# Tuning a nanobody against Vibrio cholerae peptide deformylase 2

The starting design is a nanobody that lies along a strand of peptide deformylase 2 from Vibrio cholerae serotype O1. All structures and outcomes here come from a computational model that assesses predicted interfaces, and none is measured.

Target sequence: MAVLEILTAPDPRLRVQSKQVTDVASVQTLIDDLLDTLYATDNGIGLAAPQVGREEAIVVIDLSDNRDQPLVLINPKVVSGSNKEMGQEGCLSVPDYYADVERYTSVVVEALDREGKPLRIETSDFLAIVMQHEIDHLSGNLFIDYLSPLKQQMAMKKVKKHVKNRAR

Starting nanobody: EVQLVESGGGVVQPGGSLRLSCAASGFTFSKSEMSWVRQAPGKGPEWVSSIMPGGNTKMYADSVKGRFTISRDNSKNTLYLQMNSLRPEDTALYYCAKDAYRSGPVKRSSQGTLVTVSS

Co-folded model of the target and the binder:
Amino acid sequence: MAVLEILTAPDPRLRVQSKQVTDVASVQTLIDDLLDTLYATDNGIGLAAPQVGREEAIVVIDLSDNRDQPLVLINPKVVSGSNKEMGQEGCLSVPDYYADVERYTSVVVEALDREGKPLRIETSDFLAIVMQHEIDHLSGNLFIDYLSPLKQQMAMKKVKKHVKNRAR
Amino acid sequence: EVQLVESGGGVVQPGGSLRLSCAASGFTFSKSEMSWVRQAPGKGPEWVSSIMPGGNTKMYADSVKGRFTISRDNSKNTLYLQMNSLRPEDTALYYCAKDAYRSGPVKRSSQGTLVTVSS
């Protein structure tokens, strides 16, 4: 198991269209690596495969206080949503930048679990917001894409400064 | 000691409805993920549905989606399963479980309640 590098904008690998997983057995190591990578962050709650340079349609989420209740979604799709609200979002791939984004507060998501069994998730908790955010990564979308061009420039300046500071 | 007592099973015709209940004690119900599991005659256990502590996140197996609704009343320490449009293949012993069954094997700690769907 390994902790992988988390890519930051504007890395073009963050913009790929993820590929559907057809062989669930072949992605078990990647799922473990995604979870190890998520848990190696100070406070990350979700991670999508494109953020580590992979193209598989996989997201991992853990909202638990003890980081011991992972939710693994393979080939996830938002099948319905209702009740839009603005909420502050951040992203491991857009460090040090936060902004309000409009999301559905209630969603239905269908996916495969890590064993490849179909499941349906109906939620009006914060998980609804997190799943939409992570599933967007699988289409090459970042939360900053919903913002004005000026705010997108501000986000890119923050990311550039963050990367320079970590290199020192 | 964790105690789970199921009720509400019975015999029903195809297309009918039943509501199962699970009375819980011996743990902090309001902070626990709860699940329904069923076991048909001659088969292994099958996860049916789970509900998170707050009651606002529900998960369903594909075989029951759209027909079953899981719910909970944290003030009564009670878990429910509303089963609609019942089919003969829903015939099984139904039992509730503390924590997520989908995360791995969960030992059955209750007798369950039998649901029989027959024409």
């Amino acid at each position: 198991m390994a902790v992988l590098e988390i890519l930051t904008a504007p890395d073009p690998r963050l913009r790929v269209q993820s590929k559907q997983v057809t062989d669930v057995a072949s992605v078990q190591t990647l799922i473990d690596d995604l979870l190890d990578t998520l848990y190696a962050t100070d406070n990350g709650i979700g991670l999508a495969a494109p953020q580590v340079g992979r193209e598989e349609a996989i997201v991992v989420i853990d909202l638990s206080d003890n980081r011991d209740q992972p939710l693994v979604l393979i080939n996830p799709k938002v099948v319905s949503g209702s009740n839009k609200e603005m909420g502050q979002e951040g992203c491991l791939s857009v460090p040090d930048y936060y902004a309000d984004v409009e999301r559905y507060t209630s969603v239905v998501v269908e996916a495969l679990d890590r064993e490849g069994k179909p499941l349906r998730i109906e939620t009006s908790d914060f998980l609804a917001i997190v799943m939409q955010h992570e599933i967007d990564h699988l289409s090459g979308n970042l939360f900053i894409d919903y913002l004005s061009p000026l705010k997108q420039q501000m986000a890119m300046k923050k990311v550039k400064k963050h990367v320079k500071n970590r290199a020192r | 000691e964790v105690q789970l007592v199921e009720s509400g099973g019975g015999v029903v015709q195809p297309g009918g409805s039943l509501r199962l209940s699970c009375a819980a004690s011996g743990f902090t119900f309001s902070k626990s993920e709860m699940s329904w599991v069923r076991q048909a005659p001659g088969k292994g256990p099958e996860w049916v549905s789970s509900i998170m502590p707050g009651g606002n996140t529900k998960m369903y197996a594909d075989s029951v989606k759209g027909r079953f609704t899981i719910s909970r009343d944290n003030s009564k320490n009670t878990l429910y399963l509303q089963m609609n449009s019942l089919r003969p293949e829903d015939t099984a012993l139904y039992y509730c479980a503390k924590d997520a069954y989908r995360s791995g094997p969960v030992k059955r700690s209750s007798q369950g309640t039998l649901v029989t769907v027959s024409s």

Numbering is sequential along each chain, with no antibody scheme. In and just beyond the binder's second binding loop, CDR2, Asn56, Lys58 and Tyr60 form backbone-to-backbone hydrogen bonds with target Ser124, Glu122 and Arg120, respectively. Between them, binder Thr57 hydrogen-bonds to target Thr123 and Asp125, and binder Met59 rests on target Ile121. Further along, binder Asp62 meets target Pro118, and binder Lys65 forms a salt bridge with target Glu110.

## Variant 1

With T57L, K58Y and M59R, the nanobody ranks far worse than the start. It has no reliable placement, so the new contacts are unknown. Leucine lacks the hydroxyl that Thr57 offers target Thr123 and Asp125, and arginine brings a charge to greasy target Ile121. Either could be costly.

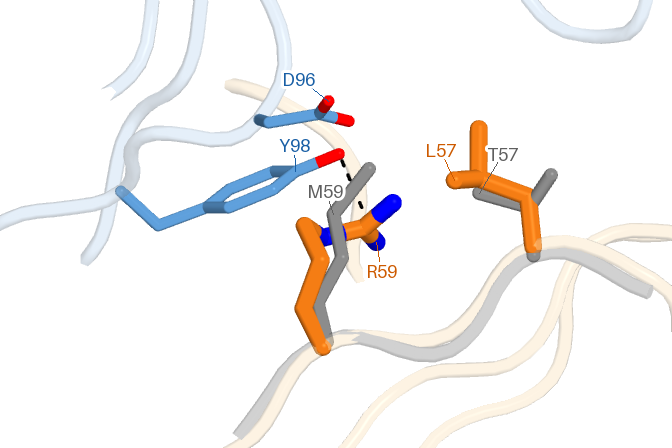
T57L and M59R near target Asp96 and Tyr98, with the old binder laid onto the new pose, old side chains gray, new ones orange and target residues blue. These views use one predicted model apiece and draw its polar contacts as dashes; the description keeps to bonds found in a majority of the models.

## Variant 2

E33T, T57Q and K58W together underperform the start badly in silico, leaving the pose uncertain. Binder Glu33, in CDR1, only grazes target Gln69, so suspicion falls on the other two. Glutamine is polar, but may be too long to reproduce threonine's bonds.

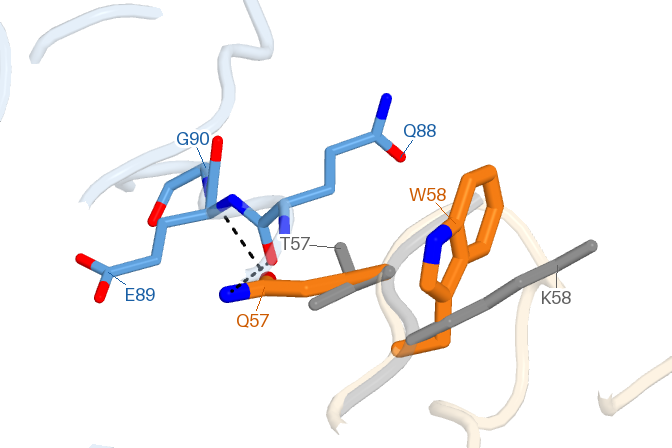
T57Q and K58W, overlaid in the new pose near target Gln88, Glu89 and Gly90.

## Variant 3

M52K in CDR2 joins S103G and K107P in CDR3, and the variant ranks far worse. None of the original residues touches the target steadily, so contacts do not explain why the model can no longer place the binder with confidence.

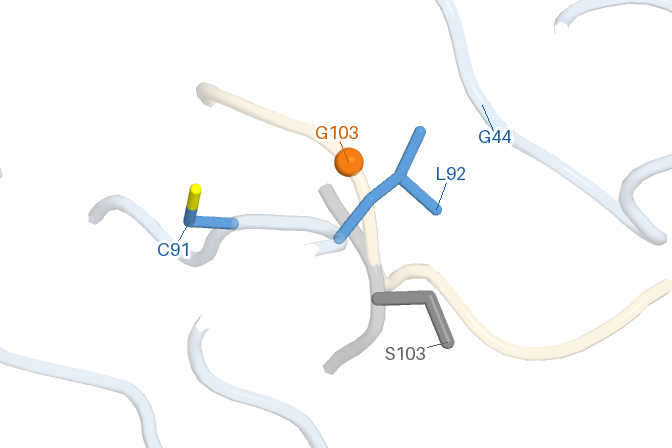
S103G, overlaid in the new pose near target Gly44, Cys91 and Leu92.

## Variant 4

Combining N56G, R102P and G104Q gives a much worse ranking than the start, with no dependable pose. Glycine removes the Asn56 side chain that bonds to target Asp125. Proline replaces an arginine that brushes target Pro70, and may constrain CDR3, where Gly104 has no steady contact. Their effects cannot be separated.

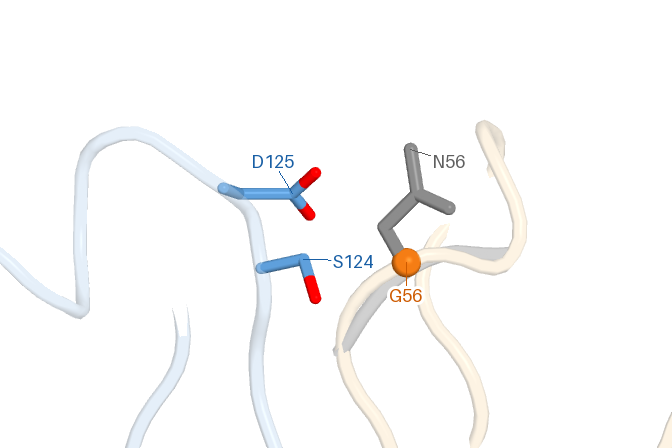
N56G beside target Ser124 and Asp125.

## Variant 5

N56G, S103G and G104Q together outperform the start in silico, and all three carry forward. Binder Gly56 keeps the backbone bond to target Ser124 but loses the bond to target Asp125, which gains one from the backbone of binder Thr57. Glycine's flexibility may allow that adjustment.

Binder positions 103 and 104 have no steady contact before or after. Two mutations are shared with variant 4, so the difference lies in keeping Arg102, adding Gly103, or both.

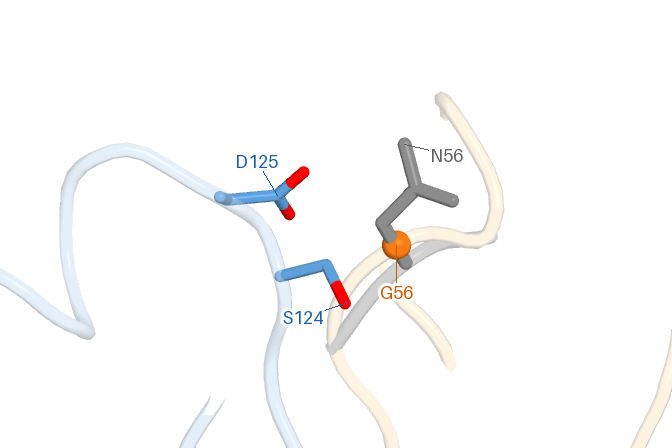
N56G with target Ser124 and Asp125.

## Variant 6

M59V, Y101Q and R102I rank far worse than variant 5, and no trustworthy pose emerges. Valine may be too short to reach target Ile121 as methionine does. Binder Arg102, which lies against target Leu119 in variant 5, is also replaced, while Tyr101 has no steady contact to lose.

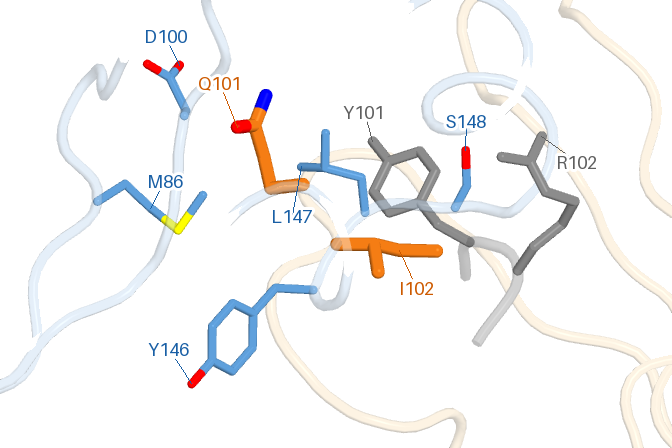
R102I and Y101Q, overlaid in the new pose near target Met86, Asp100 and Tyr146.

## Variant 7

The variant carrying T57K, K58Q and G103R underperforms the best design so far by a wide margin in silico. Its placement is unresolved. Binder Thr57 engages target Thr123 and Asp125 at close range, a job that probably suits a long lysine poorly despite its complementary charge. The other mutations may contribute too.

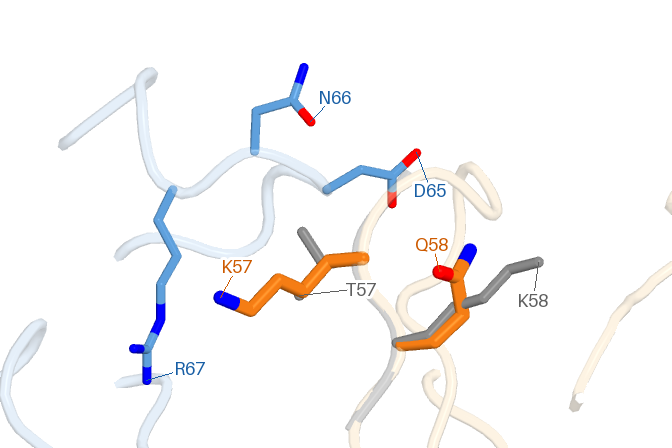
T57K and K58Q, overlaid in the new pose near target Asp65, Asn66 and Arg67.

## Variant 8

M52Y, G56N and Y101P rank better than variant 5, making this the best design so far. Restored binder Asn56 bonds to target Asp125 again, while the backbone of binder Thr57 lets go of it. Binder position 52 trades a faint touch on target Gln69 for one on Asp125.

Binder Pro101, like the tyrosine before it, has no steady contact. It may help shape CDR3, but the contacts do not clearly explain the gain.

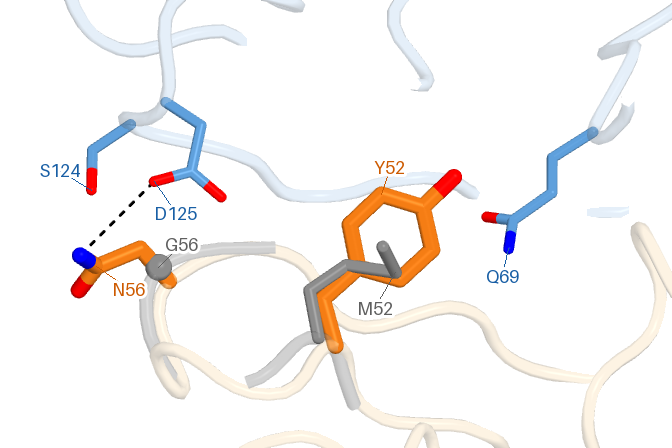
G56N and M52Y with target Gln69, Ser124 and Asp125.

## Variant 9

Adding N56G, T57I and R102P makes the ranking far worse, with no convincing pose. Gly56 has already been tolerated, and binder Arg102 only skims target Leu71. T57I is a plausible cause, though not isolated: isoleucine keeps threonine's branched shape but lacks its hydrogen-bonding hydroxyl.

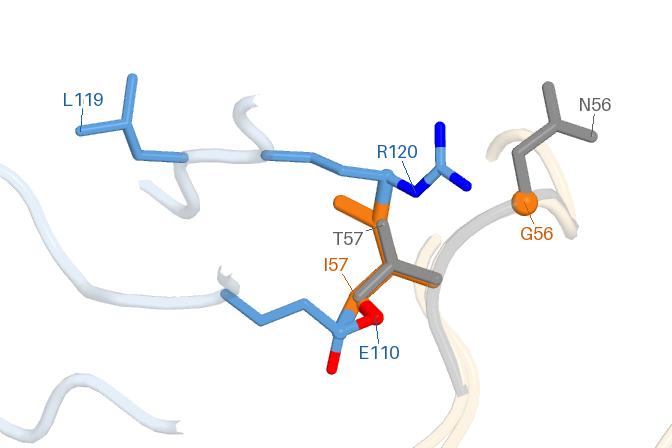
T57I and N56G, overlaid in the new pose near target Glu110, Leu119 and Arg120.

## Variant 10

Y52H, R102P and V106K strongly underperform variant 8 in silico. Beforehand, binder Tyr52 and Arg102 only brush target Asp125 and Leu71, and binder Val106 has no steady partner. Such light contacts do not account for the loss of a reliable pose.

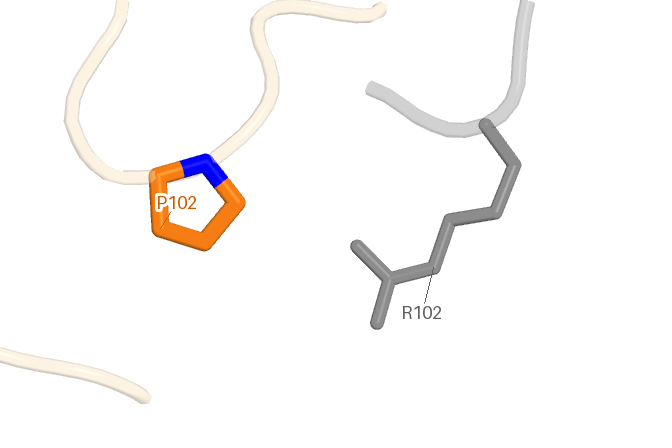
R102P, overlaid in the new pose with no target residue close enough to draw.

## Variant 11

With Y52H, N56D and M59I, the design ranks far worse and its position becomes uncertain. Aspartate at binder position 56 would put a negative charge beside target Asp125, possibly turning a hydrogen bond into repulsion. Branched isoleucine may also fit target Ile121 less well than flexible methionine.

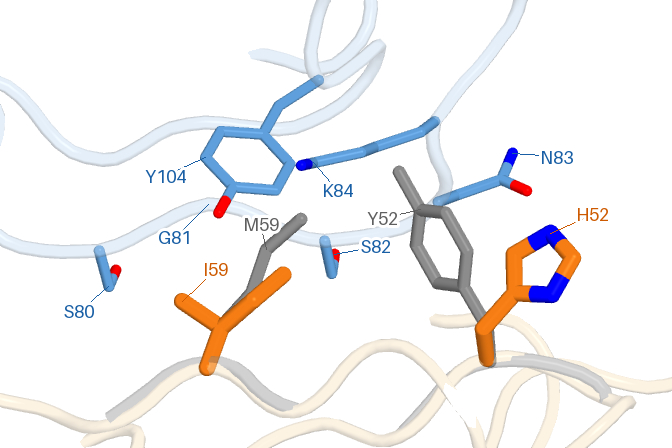
M59I and Y52H, overlaid in the new pose near target Ser80 to Lys84 and Tyr104.

## Variant 12

Y52M, P101Y and Q104P rank worse than variant 8. Binder Tyr101 now packs against target Leu71 and Leu119. Binder Arg102 gains a salt bridge with target Glu115, but also presses against the like charge of target Arg114. Binder Met52 grazes target Gln69, and position 104 still has no steady contact.

Meanwhile, binder Met59 and Tyr60 lose their packing on target Ile121 and Glu122. The added CDR3 contacts seem not to repay that loss along the strand.

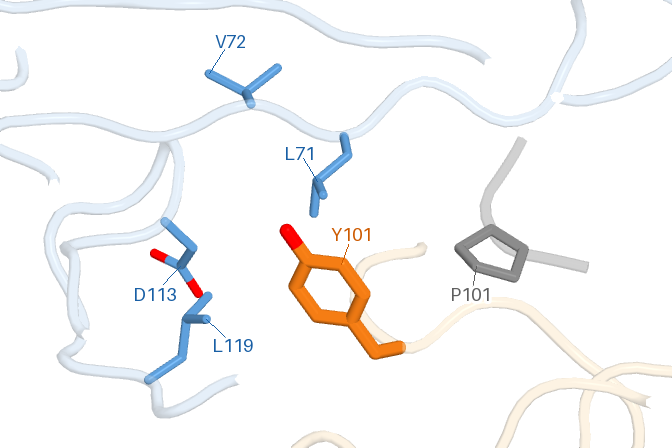
P101Y, overlaid in the new pose near target Leu71, Val72, Asp113 and Leu119.

## Variant 13

K58M, M59A and R102Y produce a far worse ranking, without a credible pose. Binder Lys58 bonds to target Glu122 through its backbone, which methionine could also do. Alanine, however, removes most of the side chain that covers target Ile121, making it a likelier suspect.

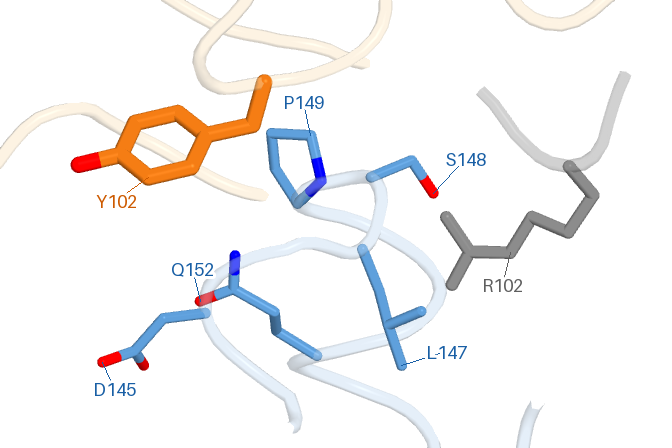
R102Y, overlaid in the new pose near target Asp145, Leu147 and Gln152.

## Variant 14

The combination of Y52H, N56Y and R102Y underperforms heavily in silico, so variant 8 stays. No pose is well supported. A tyrosine ring may be too bulky where binder Asn56 meets target Ser124 and Asp125, though the two lightly touching positions could matter as well.

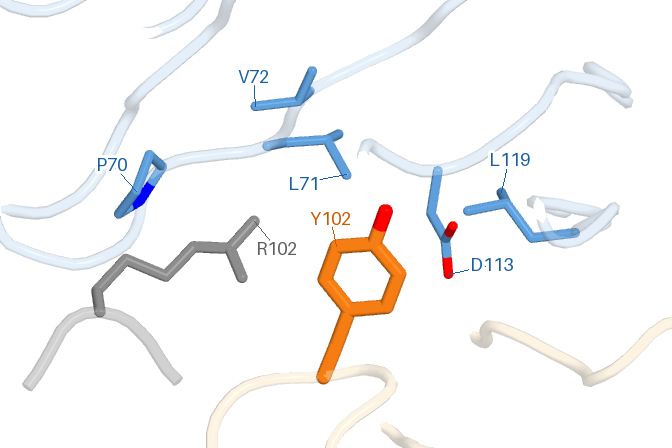
R102Y, overlaid in the new pose near target Pro70, Leu71 and Leu119.

## Variant 15

N56G, P101L and R102P outperform variant 8 in silico, and all three are kept. As in variant 5, binder Gly56 holds target Ser124 while the Thr57 backbone picks up target Asp125. Binder Leu101 lightly touches target Gln69 and Pro70, and binder Pro102 grazes target Asp113 and Leu119.

Elsewhere, binder Trp47 settles on target Leu119 and binder Tyr52 on target Leu127, in a helix. Covering these leucines with aromatic rings may explain the gain. R102P also appears in variants 4, 9 and 10, so proline's fit here seems to depend on the surrounding sequence.

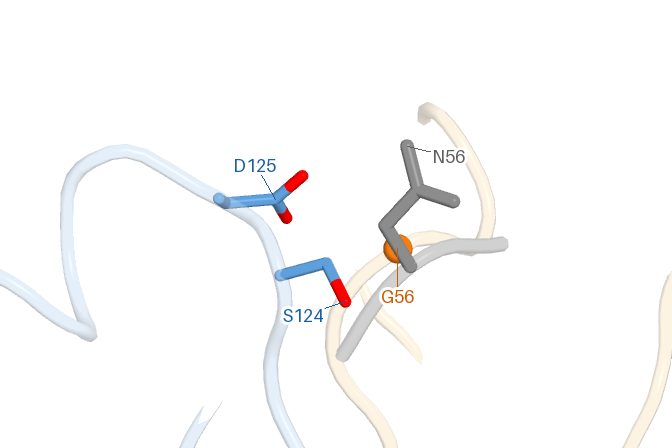
N56G next to target Ser124 and Asp125.

## Variant 16

T57K, P102H and Q104L rank far worse than variant 15, and the binder cannot be placed reliably. Binder Pro102 and Gln104 make only glancing contacts, the latter with target Gln69 and Pro70. Losing Thr57's hydrogen bonds is again the simplest inference.

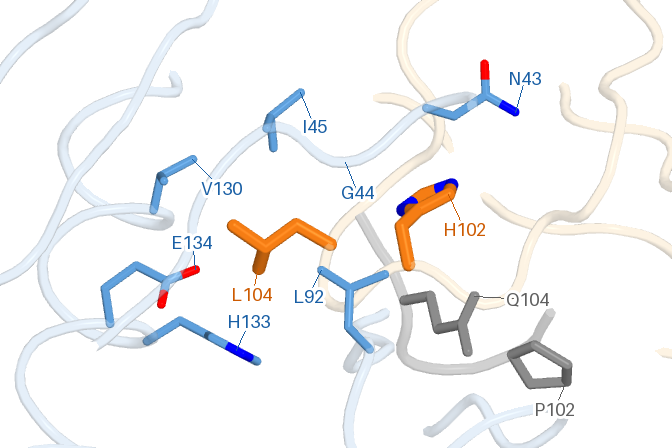
Q104L and P102H, overlaid in the new pose near target Ile45, Leu92 and His133.

## Variant 17

With E33H, P102R and G103Y, the nanobody underperforms the best design so far in silico. Binder His33 grazes target Gln69 as glutamate does, and binder Arg102 packs against target Leu119. Binder Tyr103 swaps glycine's light contacts with target Asp113 to Glu115 for a hydrogen bond to the backbone of target Pro70.

However, binder Trp47 and Tyr52 lose their leucine partners, and binder Asp62 loses a backbone bond to target Pro118. As in variant 12, CDR3 appears to gain at the expense of more useful contacts.

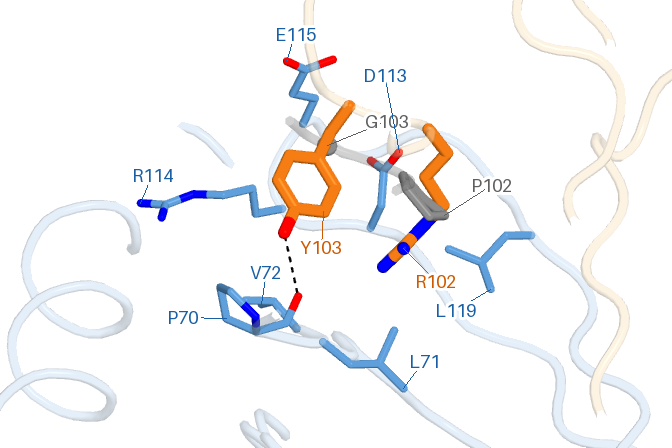
P102R and G103Y with target residues including Pro70, Asp113 and Leu119.

## Variant 18

G56D, A100S and G103S leave the design ranking far worse, with no secure pose. As in variant 11, binder Asp56 may repel target Asp125. Binder Ala100 has no steady contact, while serine at 103 could restrict a bend that glycine allows.

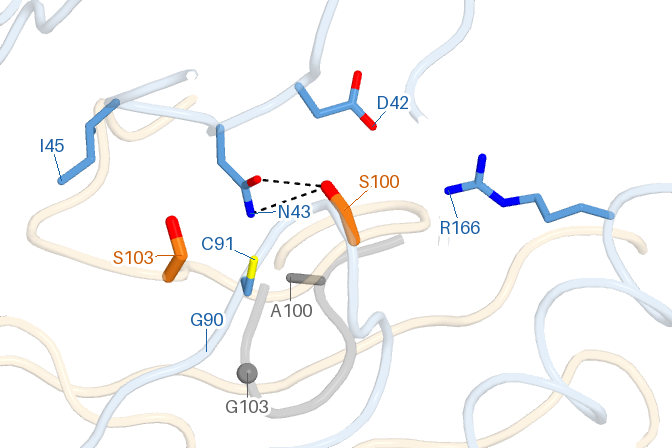
G103S and A100S, overlaid in the new pose near target Asp42, Cys91 and Arg166.

## The best design and what the target wants

Variant 15 is the best overall and ranks far better than the start, with moderate confidence in its predicted interface. It carries M52Y, N56G, Y101L, R102P, S103G and G104Q.

Final nanobody: EVQLVESGGGVVQPGGSLRLSCAASGFTFSKSEMSWVRQAPGKGPEWVSSIYPGGGTKMYADSVKGRFTISRDNSKNTLYLQMNSLRPEDTALYYCAKDALPGQPVKRSSQGTLVTVSS

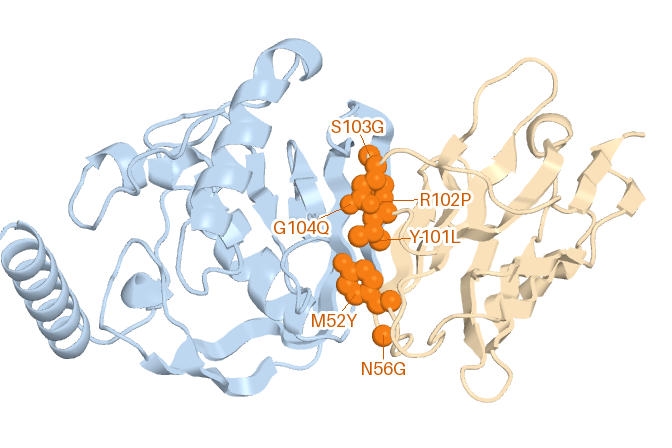
The whole final complex, with the target pale blue, the binder pale orange and side chains that differ from the start as orange spheres.

The predictions favor a binder that pairs its backbone with the target's, using positions 56, 58, 60 and 62 against target Ser124, Glu122, Arg120 and Pro118. They favor small, hydroxyl-bearing Thr57 for target Thr123 and Asp125, and flexible, hydrophobic Met59 for target Leu71 and Ile121. Every variant that alters binder positions 57 to 59 ranks far worse, although none of those mutations is tested alone.

Around this core, the best model places aromatic binder Trp47 and Tyr52 on target Leu119 and Leu127, and positive binder Lys65 by target Glu110. At binder position 56, the predictions favor glycine or asparagine, while aspartate and tyrosine appear only in poorly ranked variants. They also weigh against CDR3 changes that add contacts while giving up packing along the strand or on the nearby leucines.